# Tuning a nanobody against peptidoglycan-recognition protein 1-like

The target is peptidoglycan-recognition protein 1-like from Macrosteles quadrilineatus, or possibly one domain of it.

Target sequence: MYRTLSTQPEKASVVSRAEWGAVEHTGNKPIRHPIIYVFLTINSHAPRCANKEECSRILRDMQDRDMKDGCTDIKYNFLIGDDGTIYEGRGWNFRPHHLDQFPSMDGQMLDFACIGNFRKELRPDAMYDAQWKLLNLGIELKYLAKHAHYW

Starting nanobody, numbered sequentially like the target: QVKLEESGGGLVQAGGSLRLSCAASERTVSRYAMAWFRQAPGAEREFVAVIYSSGRRTYYADSVKGRFTISRDNAKVTVYLQMNNLKREDTAVYFCAVSKKRFPTGYKEQYDYWGQGTQVTVSS

Predicted complex (target, then binder):
């Protein structure tokens, strides 16, 4: 079978900044595509959340905390809840917080986080599925390089 | 270095089944993701399936979902591909691949070690 694309049924269902109630960033810098460095944060220093309402509240709290600590926005490009829902942080087009401090990475870094602390426990299956979907979608859409390095 | 040896390929009639195996030479591969890719004549090598190191997470190309099952035995450092309800379009050389990345995608550029391949031919 060659790749006959059907009508775009599999676009990642990403909860937008407007949907979860983000405030405007104060100076995010643009990312340079394709992204070639990918960081996964498994300890976001936030409670776990099971659904969109709960996760949206936690994201608003995370954004407020990060901005009070001097960041221009929530730190991460995307965030993933327990049920596998993907939330737009800084998105595909702005540098994560770490890049704001390390410009030598040429602005080609993505940082996404699992909401919660998973240093001592396995992430739910749905988070792994969301990670797979997001990474493959990023390559398909040309945001993420096929040879991307995972840290 | 890591060597990968595929086996189990052959000729099979459409609707039939086949099981591929791939053994890795190094114990360390039990900590890495293992995958199957395939390449039909005149085509680019394409993703078939991946299994992450724990054995709990598997992902498949859409064209094989429901028909193929990837599994692994970490004690034997071996990955398997059970192929059921085979179709002519499944005819290809099947390659075993290993990625040092913990969570590789279905893109071949994410994989570091490759076997020499085993031919699967599905006749009508």
């Amino acid at each position: 079978m060659y790749r006959t694309l059907s009508t775009q049924p599999e676009k990642a269902s990403v909860v937008s900044r407007a949907e979860w109630g983000a405030v405007e960033h104060t100076g995010n810098k643009p990312i340079r595509h394709p992204i070639i460095y990918v960081f996964l944060t498994i300890n976001s220093h936030a409670p776990r959340c099971a659904n969109k309402e709960e996760c949206s509240r936690i994201l608003r709290d995370m954004q407020d905390r990060d901005m009070k600590d001097g960041c221009t926005d929530i730190k991460y490009n995307f965030l993933i809840g327990d049920d596998g829902t993907i939330y737009e942080g800084r998105g595909w087009n702005f540098r994560p917080h770490h890049l704001d401090q390390f410009p030598s990475m040429d602005g080609q870094m993505l940082d996404f986080a699992c909401i919660g602390n998973f240093r001592k426990e396995l992430r739910p299956d749905a988070m792994y599925d969301a990670q797979w979907k997001l990474l493959n979608l990023g390559i398909e859409l040309k945001y993420l390089a096929k040879h991307a390095h995972y840290w | 270095q890591v060597k990968l040896e595929e086996s189990g390929g052959g000729l099979v009639q459409a609707g039939g089944s086949l099981r591929l195996s791939c053994a890795a030479s190094e114990r360390t591969v039990s900590r890495y993701a293992m995958a199957w890719f395939r390449q039909a004549p005149g085509a680019e090598r394409e993703f078939v399936a991946v299994i992450y190191s724990s054995g709990r997470r598997t992902y498949y190309a859409d064209s094989v979902k429901g028909r193929f099952t990837i599994s692994r035995d970490n004690a034997k450092v071996t990955v398997y591909l059970q192929m059921n309800n085979l179709k002519r379009e499944d005819t290809a050389v099947y390659f075993c691949a290993v990625s040092k990345k913990r969570f590789p995608t279905g893109y071949k550029e994410q994989y570091d070690y490759w076997g020499q391949g085993t031919q699967v031919t599905v006749s009508s």

All structures and binding effects here are computed rather than measured, and the predictions may be mistaken.

## T105Y

What happens when Thr105, in the binder's CDR3 loop, becomes tyrosine?

Result: Predicted affinity falls sharply. Thr105 rests against Leu135, Asn136 and Ile139 on a target helix, whereas the tyrosine variant cannot be placed reliably on the target. The ring is probably too bulky for this spot. The starting sequence remains the working design.

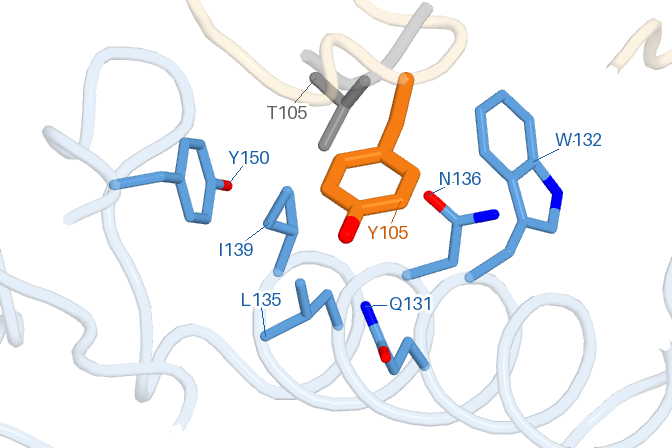
T105Y near the target's Leu135, Asn136 and Ile139, with the old side chain in gray, the new one in orange and target residues in blue. Each close-up shows one of several predicted models, with close polar atoms joined by dashes; the description keeps to bonds found in a majority of the models.

## Y59M

How does methionine fare in place of Tyr59 in CDR2?

Result: The variant is expected to be a much weaker binder and is dropped. Tyr59 hydrogen-bonds to the backbone of the target's Tyr128 and Asp129 and to the Asp129 side chain, while lying against Asp129 and Trp132. Methionine has neither a flat ring nor a hydroxyl, which may explain why no dependable binding arrangement emerges.

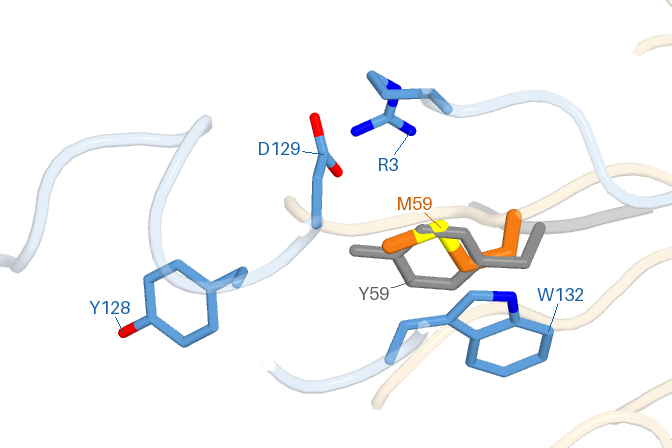
Y59M beside the target's Tyr128, Asp129 and Trp132.

## Y59E and Y107R

What if Tyr59 becomes glutamate while Tyr107, in CDR3, becomes arginine?

Result: The pair is predicted to destabilize the complex severely, so both tyrosines stay. The variant's position on the target is uncertain. Glutamate would bring a negative charge toward the target's Asp129. Arginine would put a positive one near the target's Lys146, where Tyr107 lies against that residue and Ile139. Either repulsion is plausible, but their effects cannot be separated.

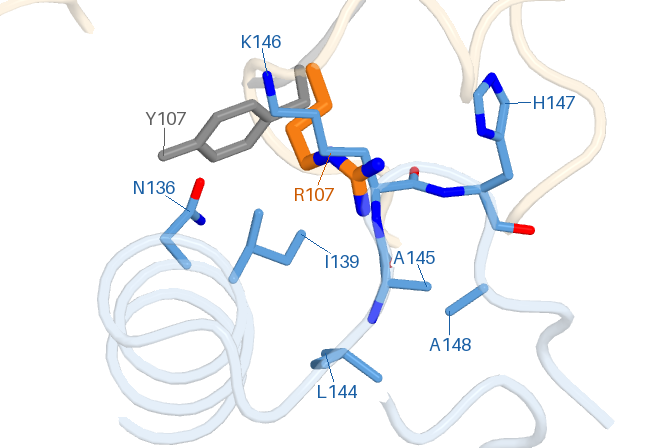
Y107R overlaid on the earlier design's pose, near the target's Ile139 and Lys146.

## G106L

What does a leucine side chain do at Gly106 in CDR3?

Result: It brings a large predicted gain. Gly106 offers only a backbone hydrogen bond to the target's Asn136. Leucine preserves that bond and also nestles against Trp132 and Asn136, probably covering surface that glycine leaves bare. G106L enters the working design.

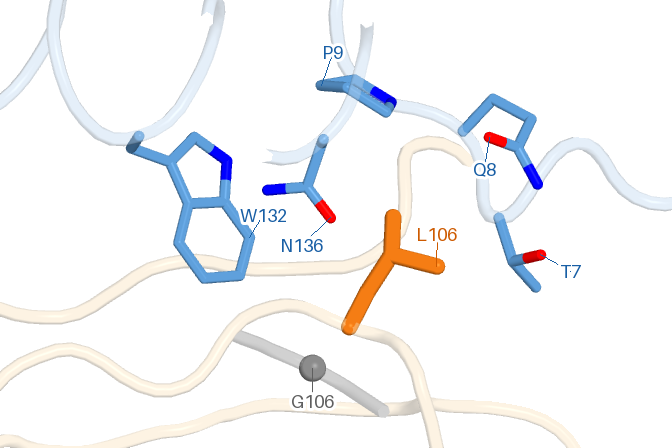
G106L next to the target's Trp132 and Asn136.

## R56H and L106T

How does the design respond to histidine at Arg56 in CDR2, together with threonine at Leu106?

Result: Predicted affinity drops steeply, and neither replacement is kept. Arg56 forms a salt bridge with the target's Asp125, but histidine makes no lasting contact. Thr106 retains the backbone bond to Asn136 and the contact with Trp132, and exchanges packing against Asn136 for a side-chain hydrogen bond. The binder's Thr105 also loses touch with Ile139. The missing salt bridge and the smaller nonpolar surface could both contribute.

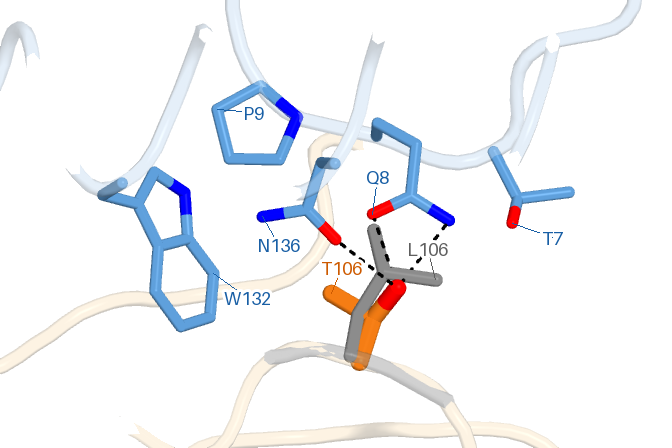
L106T with the target's Trp132 and Asn136.

## F103H

What follows when Phe103 in CDR3 becomes histidine?

Result: A weaker binder is expected, so phenylalanine stays. Phe103 leans on the target's Tyr128 and Gln131, while histidine only hydrogen-bonds to Gln131. Elsewhere, the binder's Tyr107 gains contact with Asn136, and its Arg57 stops packing against Asp125. The new hydrogen bond apparently cannot repay the loss of the larger, more hydrophobic ring.

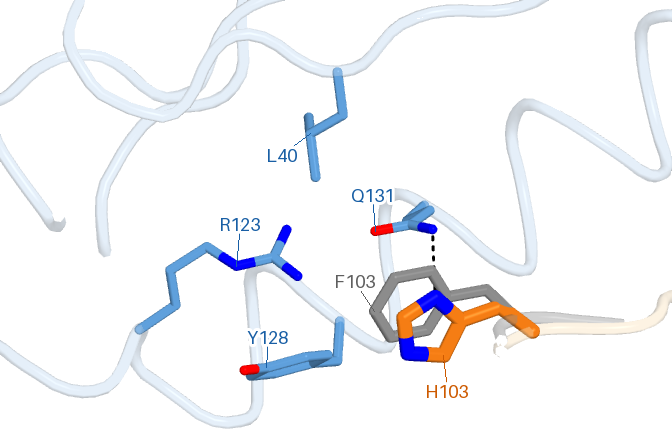
F103H near the target's Tyr128 and Gln131.

## L106W

How does tryptophan compare with leucine at binder position 106?

Result: The predicted loss is large, and Leu106 is retained. Leucine fits against the target's Trp132 and Asn136, but tryptophan yields no trustworthy model of the complex. The space seems to suit a medium-sized hydrophobic side chain, with too little room for a double ring.

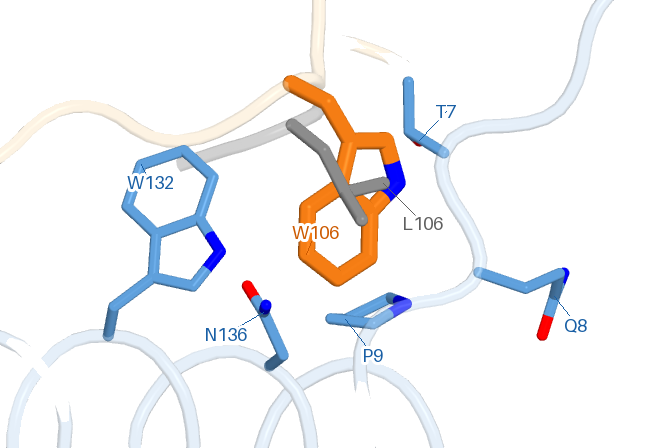
L106W beside the target's Trp132 and Asn136.

## Q110F

What is the effect of phenylalanine at Gln110 in CDR3?

Result: This replacement is predicted to destabilize the complex and is set aside. Gln110 hydrogen-bonds to the target's Tyr150 and the backbone of Lys146. Phenylalanine instead presses against both residues and Ile139. Meanwhile, the binder's Lys101 loses Tyr150, and its Thr105 loses Leu135 and Asn136. The ring may win its own contacts by displacing the rest of the loop.

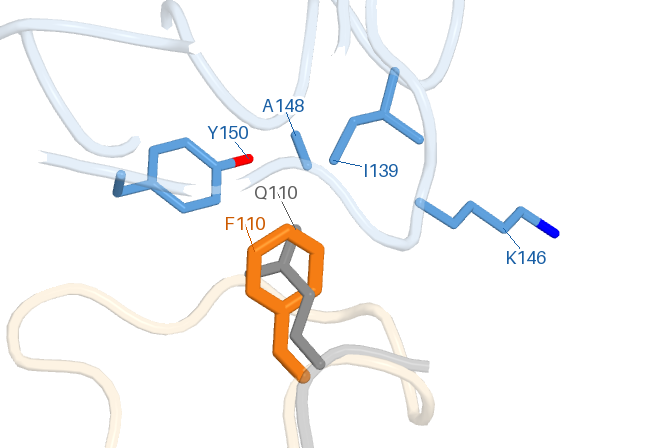
Q110F among the target's Ile139, Lys146 and Tyr150.

## R57H

What changes with histidine in place of Arg57 in CDR2?

Result: Predicted affinity rises. Arg57 forms salt bridges with the target's Asp125 and Asp129 and lies against Asp125 and Tyr128. Histidine gives up the salt bridges, keeps the packing and hydrogen-bonds to Asp125. The contacts alone do not explain the gain, though a compact ring may cost less to hold still than a flexible arginine. R57H joins G106L in the working design.

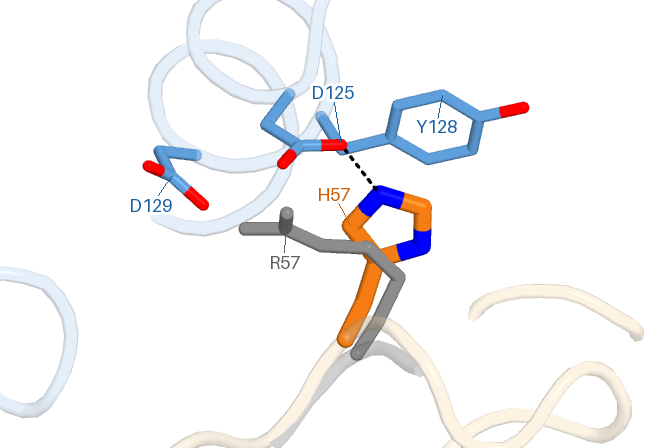
R57H with the target's Asp125, Tyr128 and Asp129.

## Y59Q

How does the binder fare with glutamine at Tyr59?

Result: It is expected to bind far more weakly, and tyrosine stays. Glutamine still hydrogen-bonds to the target's Asp129 side chain and touches Trp132, but loses the backbone bonds and the packing against Asp129. Nearby, the binder's Arg56 loses its salt bridge with Asp125, and His57 no longer packs against that residue. This suggests that Tyr59 helps seat the whole CDR2 loop.

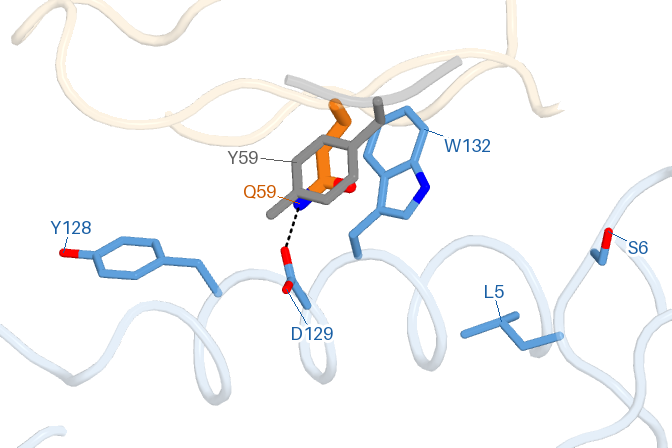
Y59Q near the target's Tyr128, Asp129 and Trp132.

## F103Y

What does adding a hydroxyl to the binder's Phe103 do?

Result: Predicted affinity is essentially unchanged, so the working design keeps phenylalanine. Both rings rest on the target's Tyr128 and Gln131. Tyrosine adds a hydrogen bond to Arg123 but lacks the one that Phe103 makes through its backbone to Tyr150. Taken with F103H, this suggests that the six-membered ring matters more than an added polar group.

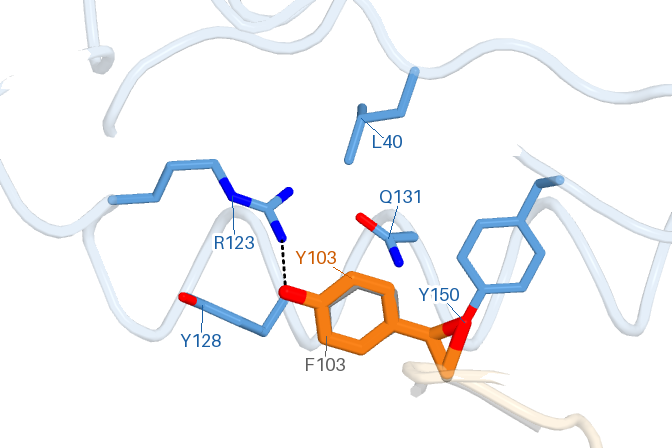
F103Y beside the target's Arg123, Tyr128, Gln131 and Tyr150.

## Y52H and Y107K

What happens with histidine at Tyr52 in CDR2 and lysine at Tyr107?

Result: Together they cause a heavy predicted loss and are discarded. Tyr52 only grazes the target's Trp132, while Tyr107 lies against Ile139 and Lys146. The variant has no well-defined binding position. A positive charge near Lys146 is again a suspect, but Tyr52 could also support the binder's loops, so the cause remains open.

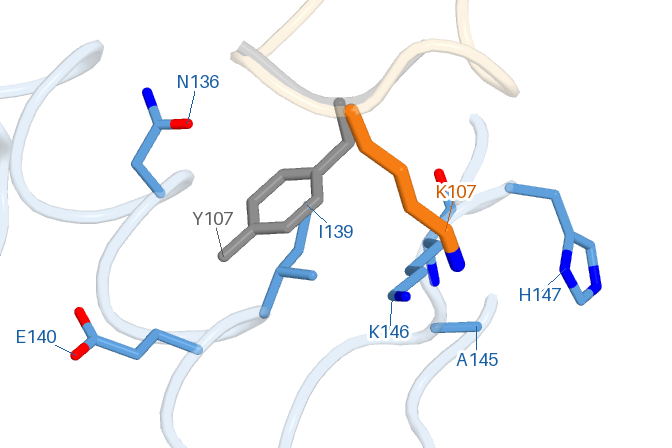
Y107K overlaid on the earlier design's pose, near the target's Ile139 and Lys146.

## R56H and Y107F

What if R56H is paired with phenylalanine at the binder's Tyr107?

Result: The variant is expected to be a weaker binder and is not carried forward. Phe107 preserves the contacts with the target's Ile139 and Lys146, but His56 again loses the salt bridge to Asp125. The binder's His57 also stops packing against Asp125, and Tyr59 loses its bond to the Asp129 backbone. These CDR2 losses point toward R56H, although neither replacement is tested alone.

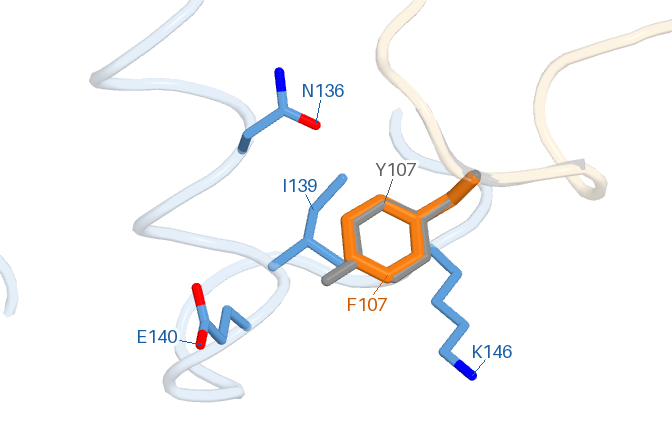
Y107F next to the target's Ile139 and Lys146.

## T105S and Q110S

How does CDR3 respond to serine at both Thr105 and Gln110?

Result: The pair is predicted to stabilize the complex. Ser105 keeps threonine's contact with the target's Leu135 but loses Asn136 and Ile139. Ser110 gives up glutamine's bond to the Lys146 backbone and only brushes Lys146 and Ala148. However, the binder's Lys101 now reaches His149, and its Glu109 reaches His147. Smaller side chains may let the loop settle more favorably, though neither can be credited individually. Both enter the working design.

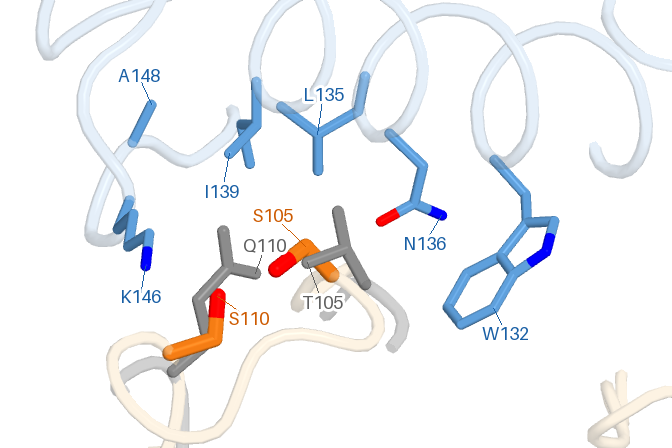
T105S and Q110S near the target's Leu135, Asn136, Ile139, Lys146 and Ala148.

## Y59R

What does arginine do in place of the binder's Tyr59?

Result: Predicted affinity falls a long way, and the working design stands. Arginine could in principle pair with the target's Asp129, yet no convincing bound arrangement is found. A complementary charge apparently cannot replace a rigid ring that meets Trp132 and holds a hydroxyl toward the backbone of Tyr128 and Asp129.

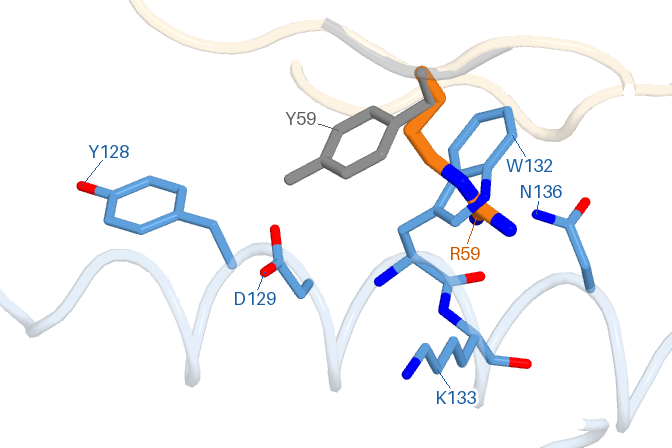
Y59R overlaid on the earlier design's pose, near the target's Tyr128, Asp129 and Trp132.

## The final design

The best design overall carries R57H, T105S, G106L and Q110S. Its interface is modelled with confidence, and it is expected to be a much stronger binder than the starting nanobody.

Final sequence: QVKLEESGGGLVQAGGSLRLSCAASERTVSRYAMAWFRQAPGAEREFVAVIYSSGRHTYYADSVKGRFTISRDNAKVTVYLQMNNLKREDTAVYFCAVSKKRFPSLYKESYDYWGQGTQVTVSS

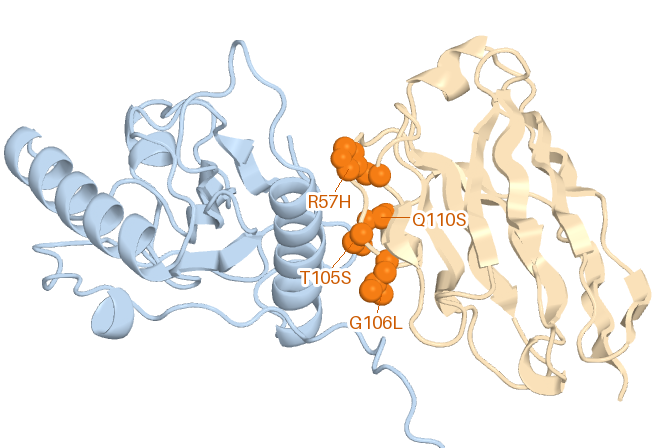
The whole final complex, with the target in pale blue, the binder in pale orange and side chains that differ from the start as orange spheres.

## What this target wants from a binder

The predictions favor covering the target's helical surface from Asp125 to Ile139, centered on Trp132. The binder's Phe47, Val50, Tyr59 and Leu106 all meet that tryptophan. Position 59 favors tyrosine over every alternative tried, and position 106 favors a medium-sized hydrophobic side chain such as leucine.

Near the target's Asp125, the favored binder residues are arginine at 56, for its salt bridge, and histidine at 57. Position 103 suits phenylalanine or tyrosine against the target's Tyr128, and an aromatic ring at 107 covers Ile139. Serines at 105 and 110 are favored as a pair, with the binder's Lys101 and Glu109 reaching the target loop from Lys146 to His149.

The predictions argue against bulky rings at binder positions 105, 106 and 110, and against histidine at 103. Histidine at 56 and positive charge at 107 also look unfavorable, though both appear only alongside other replacements. Here, a close fit seems to count for more than an extra hydrogen bond or charge.